Our target was a peptidase M15C domain-containing protein from Prevotellaceae.

This was its sequence: MKQLLTTFVLWLCCTLGAQSQIFTSTAIPDSVWQTMQGKTWHDNPYIKRSDLRYLRISHVDLEGRTHVGEMICNKLIADKLLTIFRELYKAHYPIQQMRLPDVYDADDERQMRANNTSCFCYRNISGSKNLSKHARGLAVDINTLYNPYVRYSKKDGSQIVEPATAKKYVNRAADFPYKITRNDLCYKLFTKYGFSWGGAWKNKKDYQHFEFIGR

And this was the starting design, a minibinder of 94 residues: SYRIRRELRRFFREMARVFRRARRAGPGGAAIIRAAAEELARRLDELFRDRPPNGSVPYFKQEHLRRLAKRAARSGSAEDLLQVIAALLELAND

Here is the predicted structure of the unmutated complex.
Amino acid sequence: MKQLLTTFVLWLCCTLGAQSQIFTSTAIPDSVWQTMQGKTWHDNPYIKRSDLRYLRISHVDLEGRTHVGEMICNKLIADKLLTIFRELYKAHYPIQQMRLPDVYDADDERQMRANNTSCFCYRNISGSKNLSKHARGLAVDINTLYNPYVRYSKKDGSQIVEPATAKKYVNRAADFPYKITRNDLCYKLFTKYGFSWGGAWKNKKDYQHFEFIGR
Amino acid sequence: SYRIRRELRRFFREMARVFRRARRAGPGGAAIIRAAAEELARRLDELFRDRPPNGSVPYFKQEHLRRLAKRAARSGSAEDLLQVIAALLELAND
């Protein structure tokens, strides 16, 4: 009975076919490179096309569907990111979407409102003249709608939330799904591989943000 | 653990019967699959009422399982129910 039942269920799974998983790193294809021009890519003295890698990454969304996402990152972290995202996939850690920010014309508010996960974008830190770690392909934002960037105006102390639609997720003591905390699998994996979490910053909190600080 | 594994073995036997009934029913098989998925969703809520720590691997695997069961209950699809079973087998082998 037990052996027959187990064999029957395995046979059914085999007849439905195995889902192929993808975790690959390549040079940026010419077609992808062309879409990046004037959006996430701008000519600069800090990073070259050859310093970047194009990743294809299987992920499970917040509704349980499997997708193949796209990410551009620095070659220095490409293998680390593939390892991290493979473990997140095995655990069924939900990532709603992983689209190149060029799909949103590199508009940070639009992609964050869509709950995007991404890496490379040549830009300054919001509200600053300092270059973002995203501009070197060394920072990753995860599930941005649930994990907002929170800072305070120097003019009047008012709270600035990005995306603006994420105000209800600023209270990290509240119980809601997909919250990145120090106990979260995402935090543990990224910190294991030499990333620092923006949710630990003192004067501002970037709960979506992991930046590479290792070698 | 032991109690969960024992319940999962009983569940797998029941699901084998559900698939055989649904196949024999032809077009009416979707209703059989929906009813089984609805019952499965209720049993999963009871079996996993003591939730693991938020942010843990078991937490995410259980949430994924609940979402798959809800989808199968809406669709009545044999493929959707088999995805629930595959996820249960994965959990049982952890």

All the structures and outcomes here were computed rather than measured, so real binding may differ.

The first candidate carried K61E, in the binder's third helix, and was predicted to bind far more loosely than the starting design. The lysine had rested against target A91. With glutamate, the binder could not be placed on the target with confidence. Reversing the charge or shortening the side chain may have been responsible. The starting design remained the parent, meaning the best design so far, on which the next candidate was built.

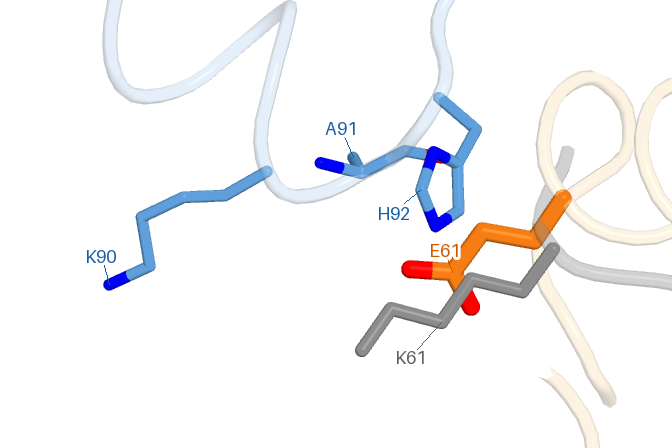
K61E laid onto the parent's pose, with the old side chain in gray, the new one in orange, and target K90, A91 and H92 in blue. The close-ups each come from a single predicted structure, whose polar contacts are dashed; only those that persist from model to model count as bonds in the text.

With A86L, in the fourth helix, the prediction was a binder likely on par with the parent. Alanine had made no consistent contact, whereas the longer leucine reached target C13. An extra hydrophobic contact was apparently not enough to matter, and alanine stayed.

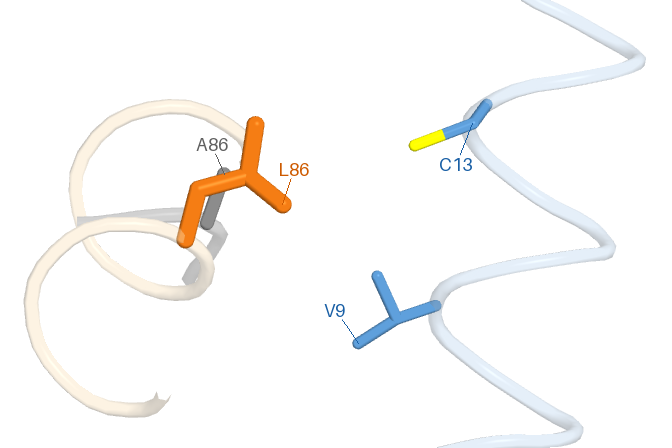
A86L on the binder, with target V9 and C13.

Next came H64Y, in the third helix, and predicted binding was enhanced. Both histidine and tyrosine lay against target G64 and H92, so perhaps the larger ring covered the same patch more fully. Elsewhere, binder F12 lost its contact with target L5, but the candidate came out ahead anyway and became the parent.

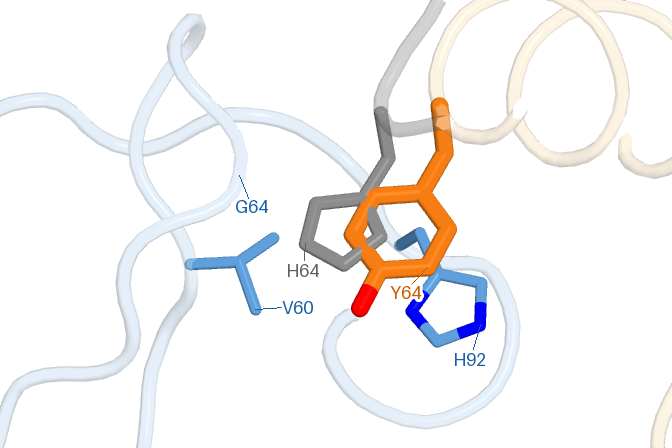
H64Y on the binder, with target V60, G64 and H92.

One turn along that helix, L68I was predicted to make the binder hold the target more tightly. Leucine and isoleucine both sat against target G64, so the contacts did not explain the gain. The two are the same size, but isoleucine branches closer to the backbone, which may have suited the surface beside a glycine. The substitution was carried forward with H64Y.

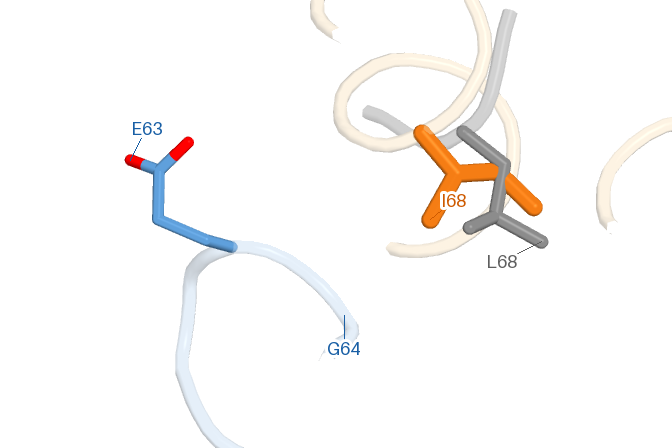
L68I on the binder, with target E63 and G64.

For R71Y, also in the third helix, the computed outcome was a binder likely far looser than the parent. The arginine had hydrogen-bonded to the backbone of target E63 and leaned against target R65, even though both arginines are positively charged. Tyrosine removed that like-charge pairing, yet no reliable binding arrangement emerged. The arginine's contacts were presumably worth more than any repulsion cost, and it was retained.

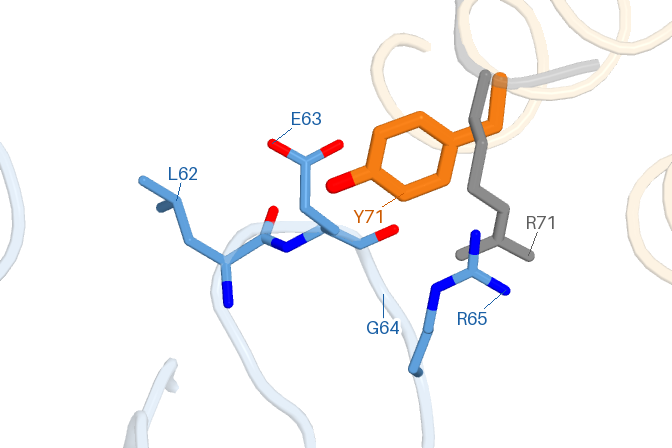
R71Y laid onto the parent's pose, with target L62, E63, G64 and R65.

Back in the fourth helix, A86W left predicted binding about where it was. In this parent the alanine only grazed target L12 and L16, while tryptophan settled against L12. As with leucine at this position, more hydrophobic bulk brought a contact without a clear benefit, so the parent was unchanged.

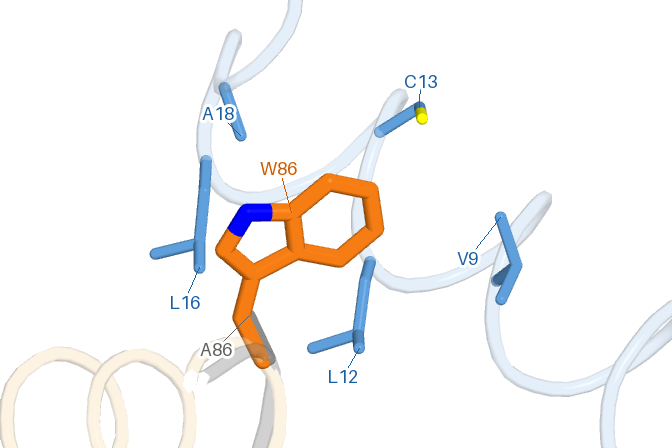
A86W on the binder, with target V9, L12, C13, L16 and A18.

The candidate with R71S was expected to bind more loosely than the parent. Serine kept no stable contact, giving up both the hydrogen bond to the target's E63 backbone and the packing against its R65. Serine can donate a hydrogen bond, but it was probably too short to span this gap. It was not taken forward.

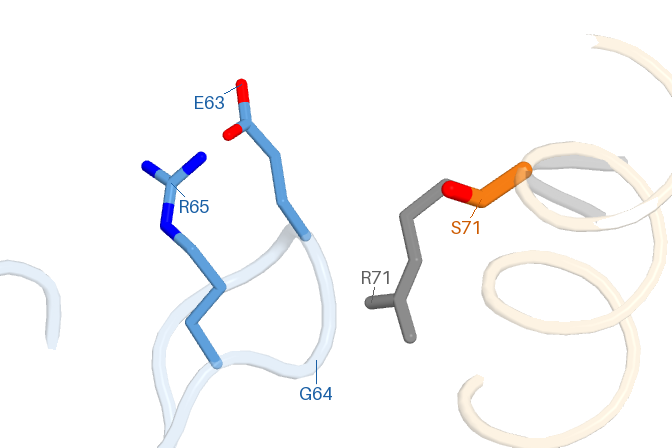
R71S on the binder, with target E63, G64 and R65.

With F60H, in the third helix, the binder was modelled as likely much looser than the parent. Phenylalanine had nestled against target Y93 and P94, and the histidine version gave no trustworthy complex. Tyrosine and proline rings make good partners for a nonpolar aromatic face, and the smaller, more polar histidine was plausibly a poor stand-in. Phenylalanine stayed.

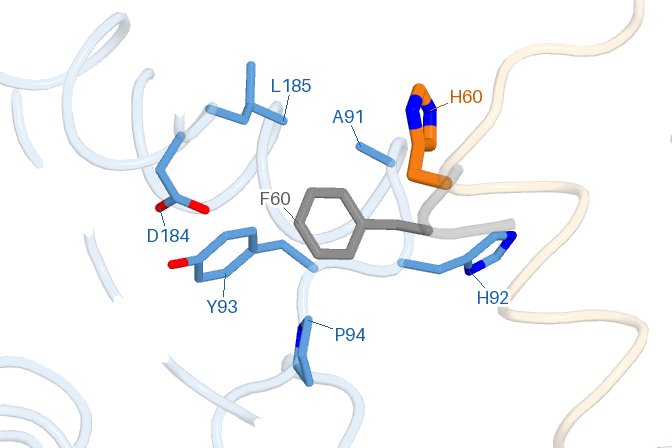
F60H on the binder, with target A91, H92, Y93, P94, D184 and L185.

Over in the first helix, R20L enhanced predicted binding. The arginine had no lasting contact with the target, and leucine just brushed target F8. Elsewhere, binder E90 gained packing against target H92. A nonpolar side chain may have suited the target's hydrophobic N-terminal helix better than a charged one, though so light a touch was hardly a full explanation. R20L joined H64Y and L68I in the parent.

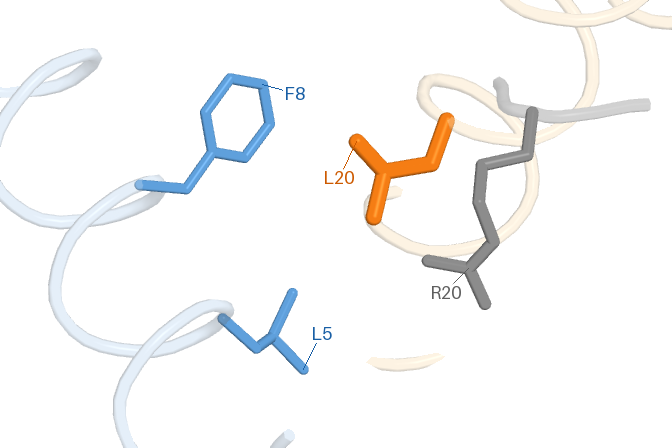
R20L on the binder, with target L5 and F8.

Next door, F19L gave a candidate predicted to bind much like the parent. The phenylalanine ring had lain against target F8, and leucine held no regular contact. Meanwhile, binder L20 picked up target L5, binder L82 met target L16, and binder A86 met target C13. Those gains may have offset the loss, or the ring may have contributed little in the first place. The substitution was not kept.

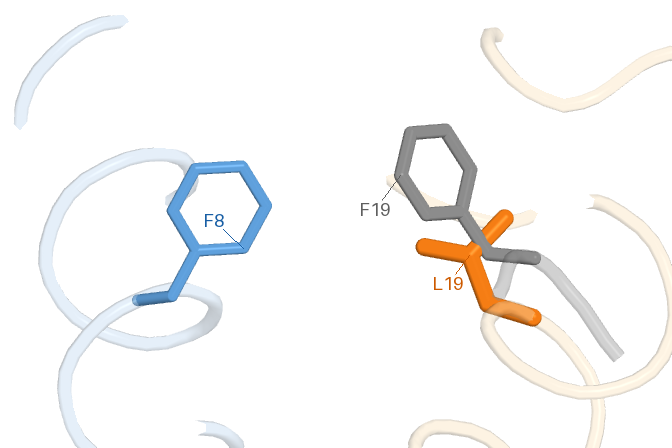
F19L on the binder, with target F8.

For N54V, in the loop before the third helix, predicted binding was likely level with the parent's. Asparagine had formed a hydrogen bond with target D175, which a valine side chain cannot do, and valine only skimmed target N183. Hydrogen bonds compete with water, so this one may have offered little net gain. The parent kept its asparagine.

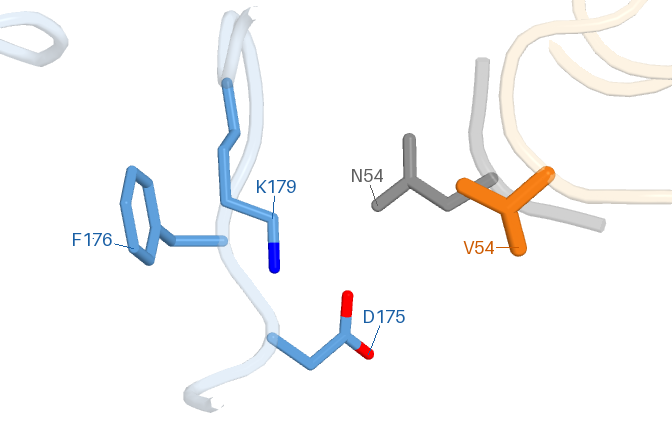
N54V on the binder, with target D175, F176 and K179.

The next candidate carried F19I, and computed binding was preserved. In place of the ring's packing against target F8, isoleucine made a glancing contact with target V9. A second aliphatic residue had now replaced the aromatic one at no clear cost, suggesting that the pairing of rings was dispensable. The parent stayed as it was.

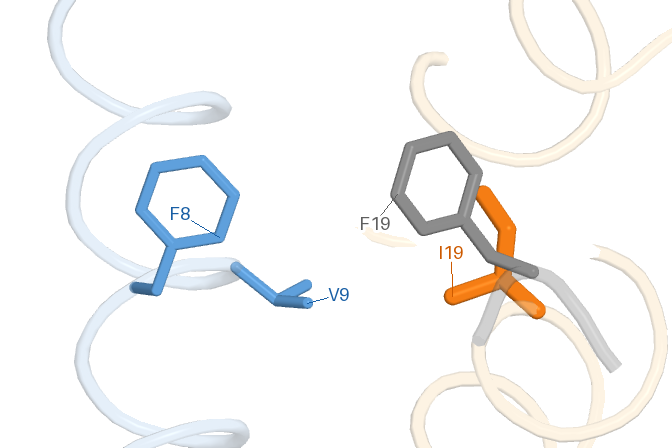
F19I on the binder, with target F8 and V9.

With F12M, earlier in the first helix, the binder was expected to hold the target about as well as the parent did. Phenylalanine had rested on target V9, and the flexible methionine lay against target T6 instead, roughly a helical turn away. This looked like an even trade of packing partners, and it was not adopted.

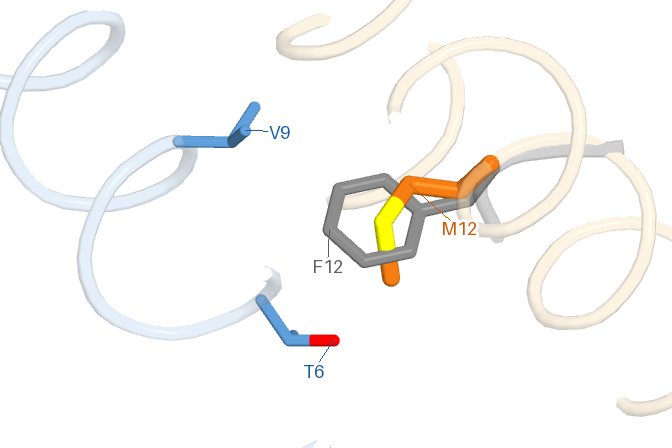
F12M on the binder, with target T6 and V9.

For R71Q, the prediction was a binder likely looser than the parent. Glutamine lost the hydrogen bond to the target's E63 backbone and made only faint contact with its R65. The salt bridge between binder R74 and target E63 also disappeared, although binder L20 gained contact with target L5. Aromatic, small and longer polar replacements had all fallen short, suggesting that this site favored arginine's combination of reach, hydrogen bonding and positive charge near the acidic E63. Arginine stayed.

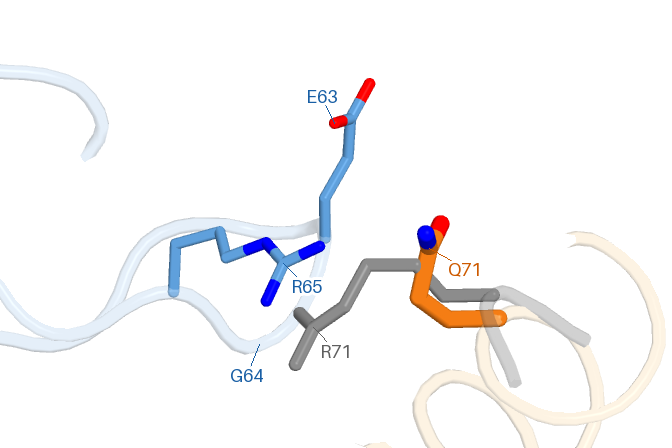
R71Q on the binder, with target E63, G64 and R65.

One turn back, R67F sharply diminished predicted binding. The arginine had lain against target L62, and in the starting design it had also hydrogen-bonded to that residue's backbone. Phenylalanine might seem a natural partner for leucine, but this candidate could not be positioned with any certainty and was set aside. Perhaps a rigid ring did not fit where a flexible chain with a polar tip had.

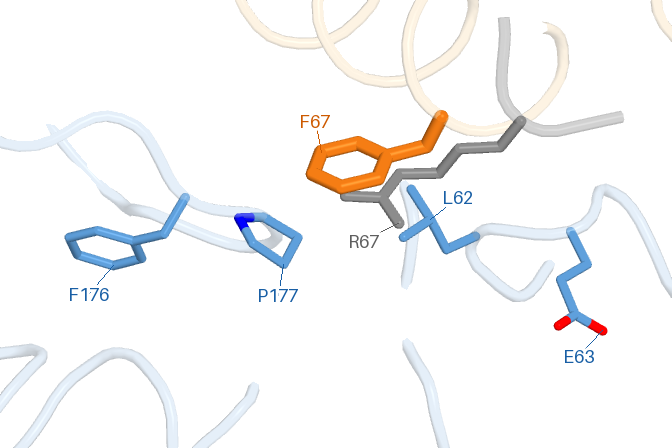
R67F on the binder, with target L62, E63, F176 and P177.

The candidate with F19E was predicted to bind essentially like the parent. Glutamate kept only a slight touch on target F8, where phenylalanine had packed. Even a negative charge was tolerated beside this hydrophobic helix, which suggested that the position lay at the margin of the interface. The parent did not change.

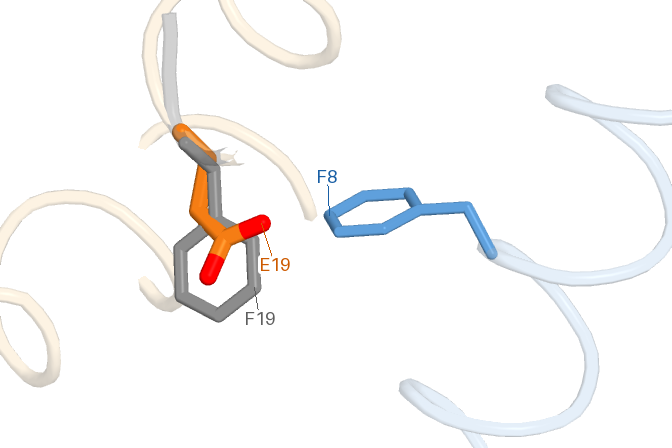
F19E on the binder, with target F8.

With F19Q, the modelled binder was likely on par with the parent too. Glutamine, the neutral counterpart of glutamate, lay against target F8 as phenylalanine had. Keeping, weakening or losing that contact had given about the same result, so position 19 seemed to carry little of the interface. This substitution was also left behind.

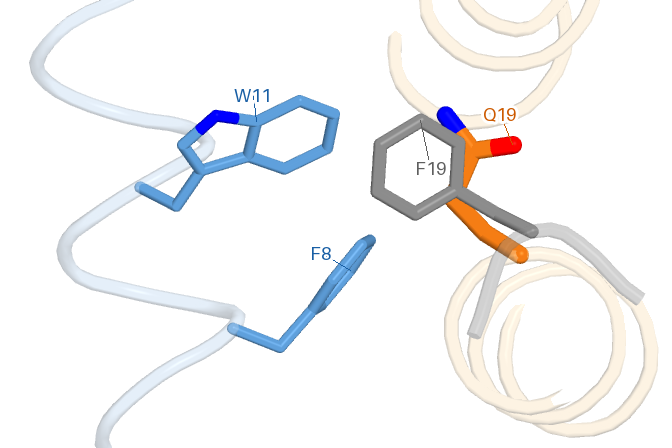
F19Q on the binder, with target F8 and W11.

The best design overall combined H64Y, L68I and R20L. It had a confidently modelled interface and was predicted to bind far better than the starting design.

Its sequence was: SYRIRRELRRFFREMARVFLRARRAGPGGAAIIRAAAEELARRLDELFRDRPPNGSVPYFKQEYLRRIAKRAARSGSAEDLLQVIAALLELAND

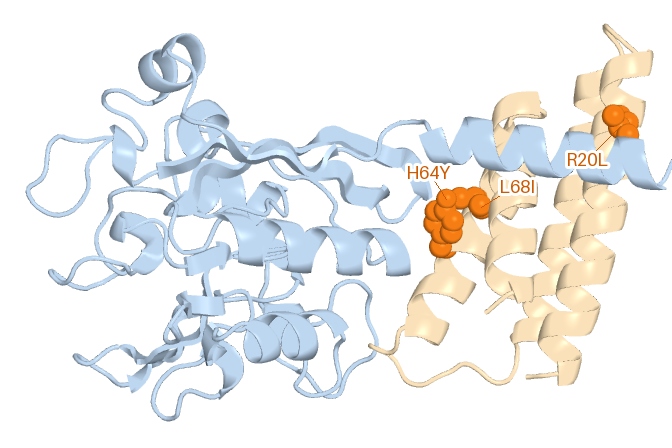
The whole final complex, with the target in pale blue, the binder in pale orange, and the side chains changed by R20L, H64Y and L68I as orange spheres.

So what did this target want from a binder? The predictions favored a third helix fitted against two stretches of the target, L62 to R65 and A91 to P94. On that helix they preferred a nonpolar aromatic ring at 60, lysine over glutamate at 61, tyrosine over histidine at 64, isoleucine over leucine at 68, and long, positively charged arginines at 67 and 71. In the first helix, they favored hydrophobic leucine over arginine at 20.

Other contacts supported the final model but were never tested by substitution. Binder G55 made a backbone-to-backbone hydrogen bond with target L185, V57 sat against target A91 and L185, and R74 formed its salt bridge with target E63. From the binder's fourth helix, L82 met target L12, Q83 hydrogen-bonded to the backbone of target G64, and E90 both hydrogen-bonded to and rested against target H92.

The predictions were largely indifferent to the substitutions tried at binder positions 12, 19, 54 and 86, even when a contact was added. The changes they argued against were an acidic residue at 61, a smaller polar ring at 60, an aromatic residue at 67 or 71, and a shorter neutral one at 71, however tempting it looked to remove the like charge beside target R65.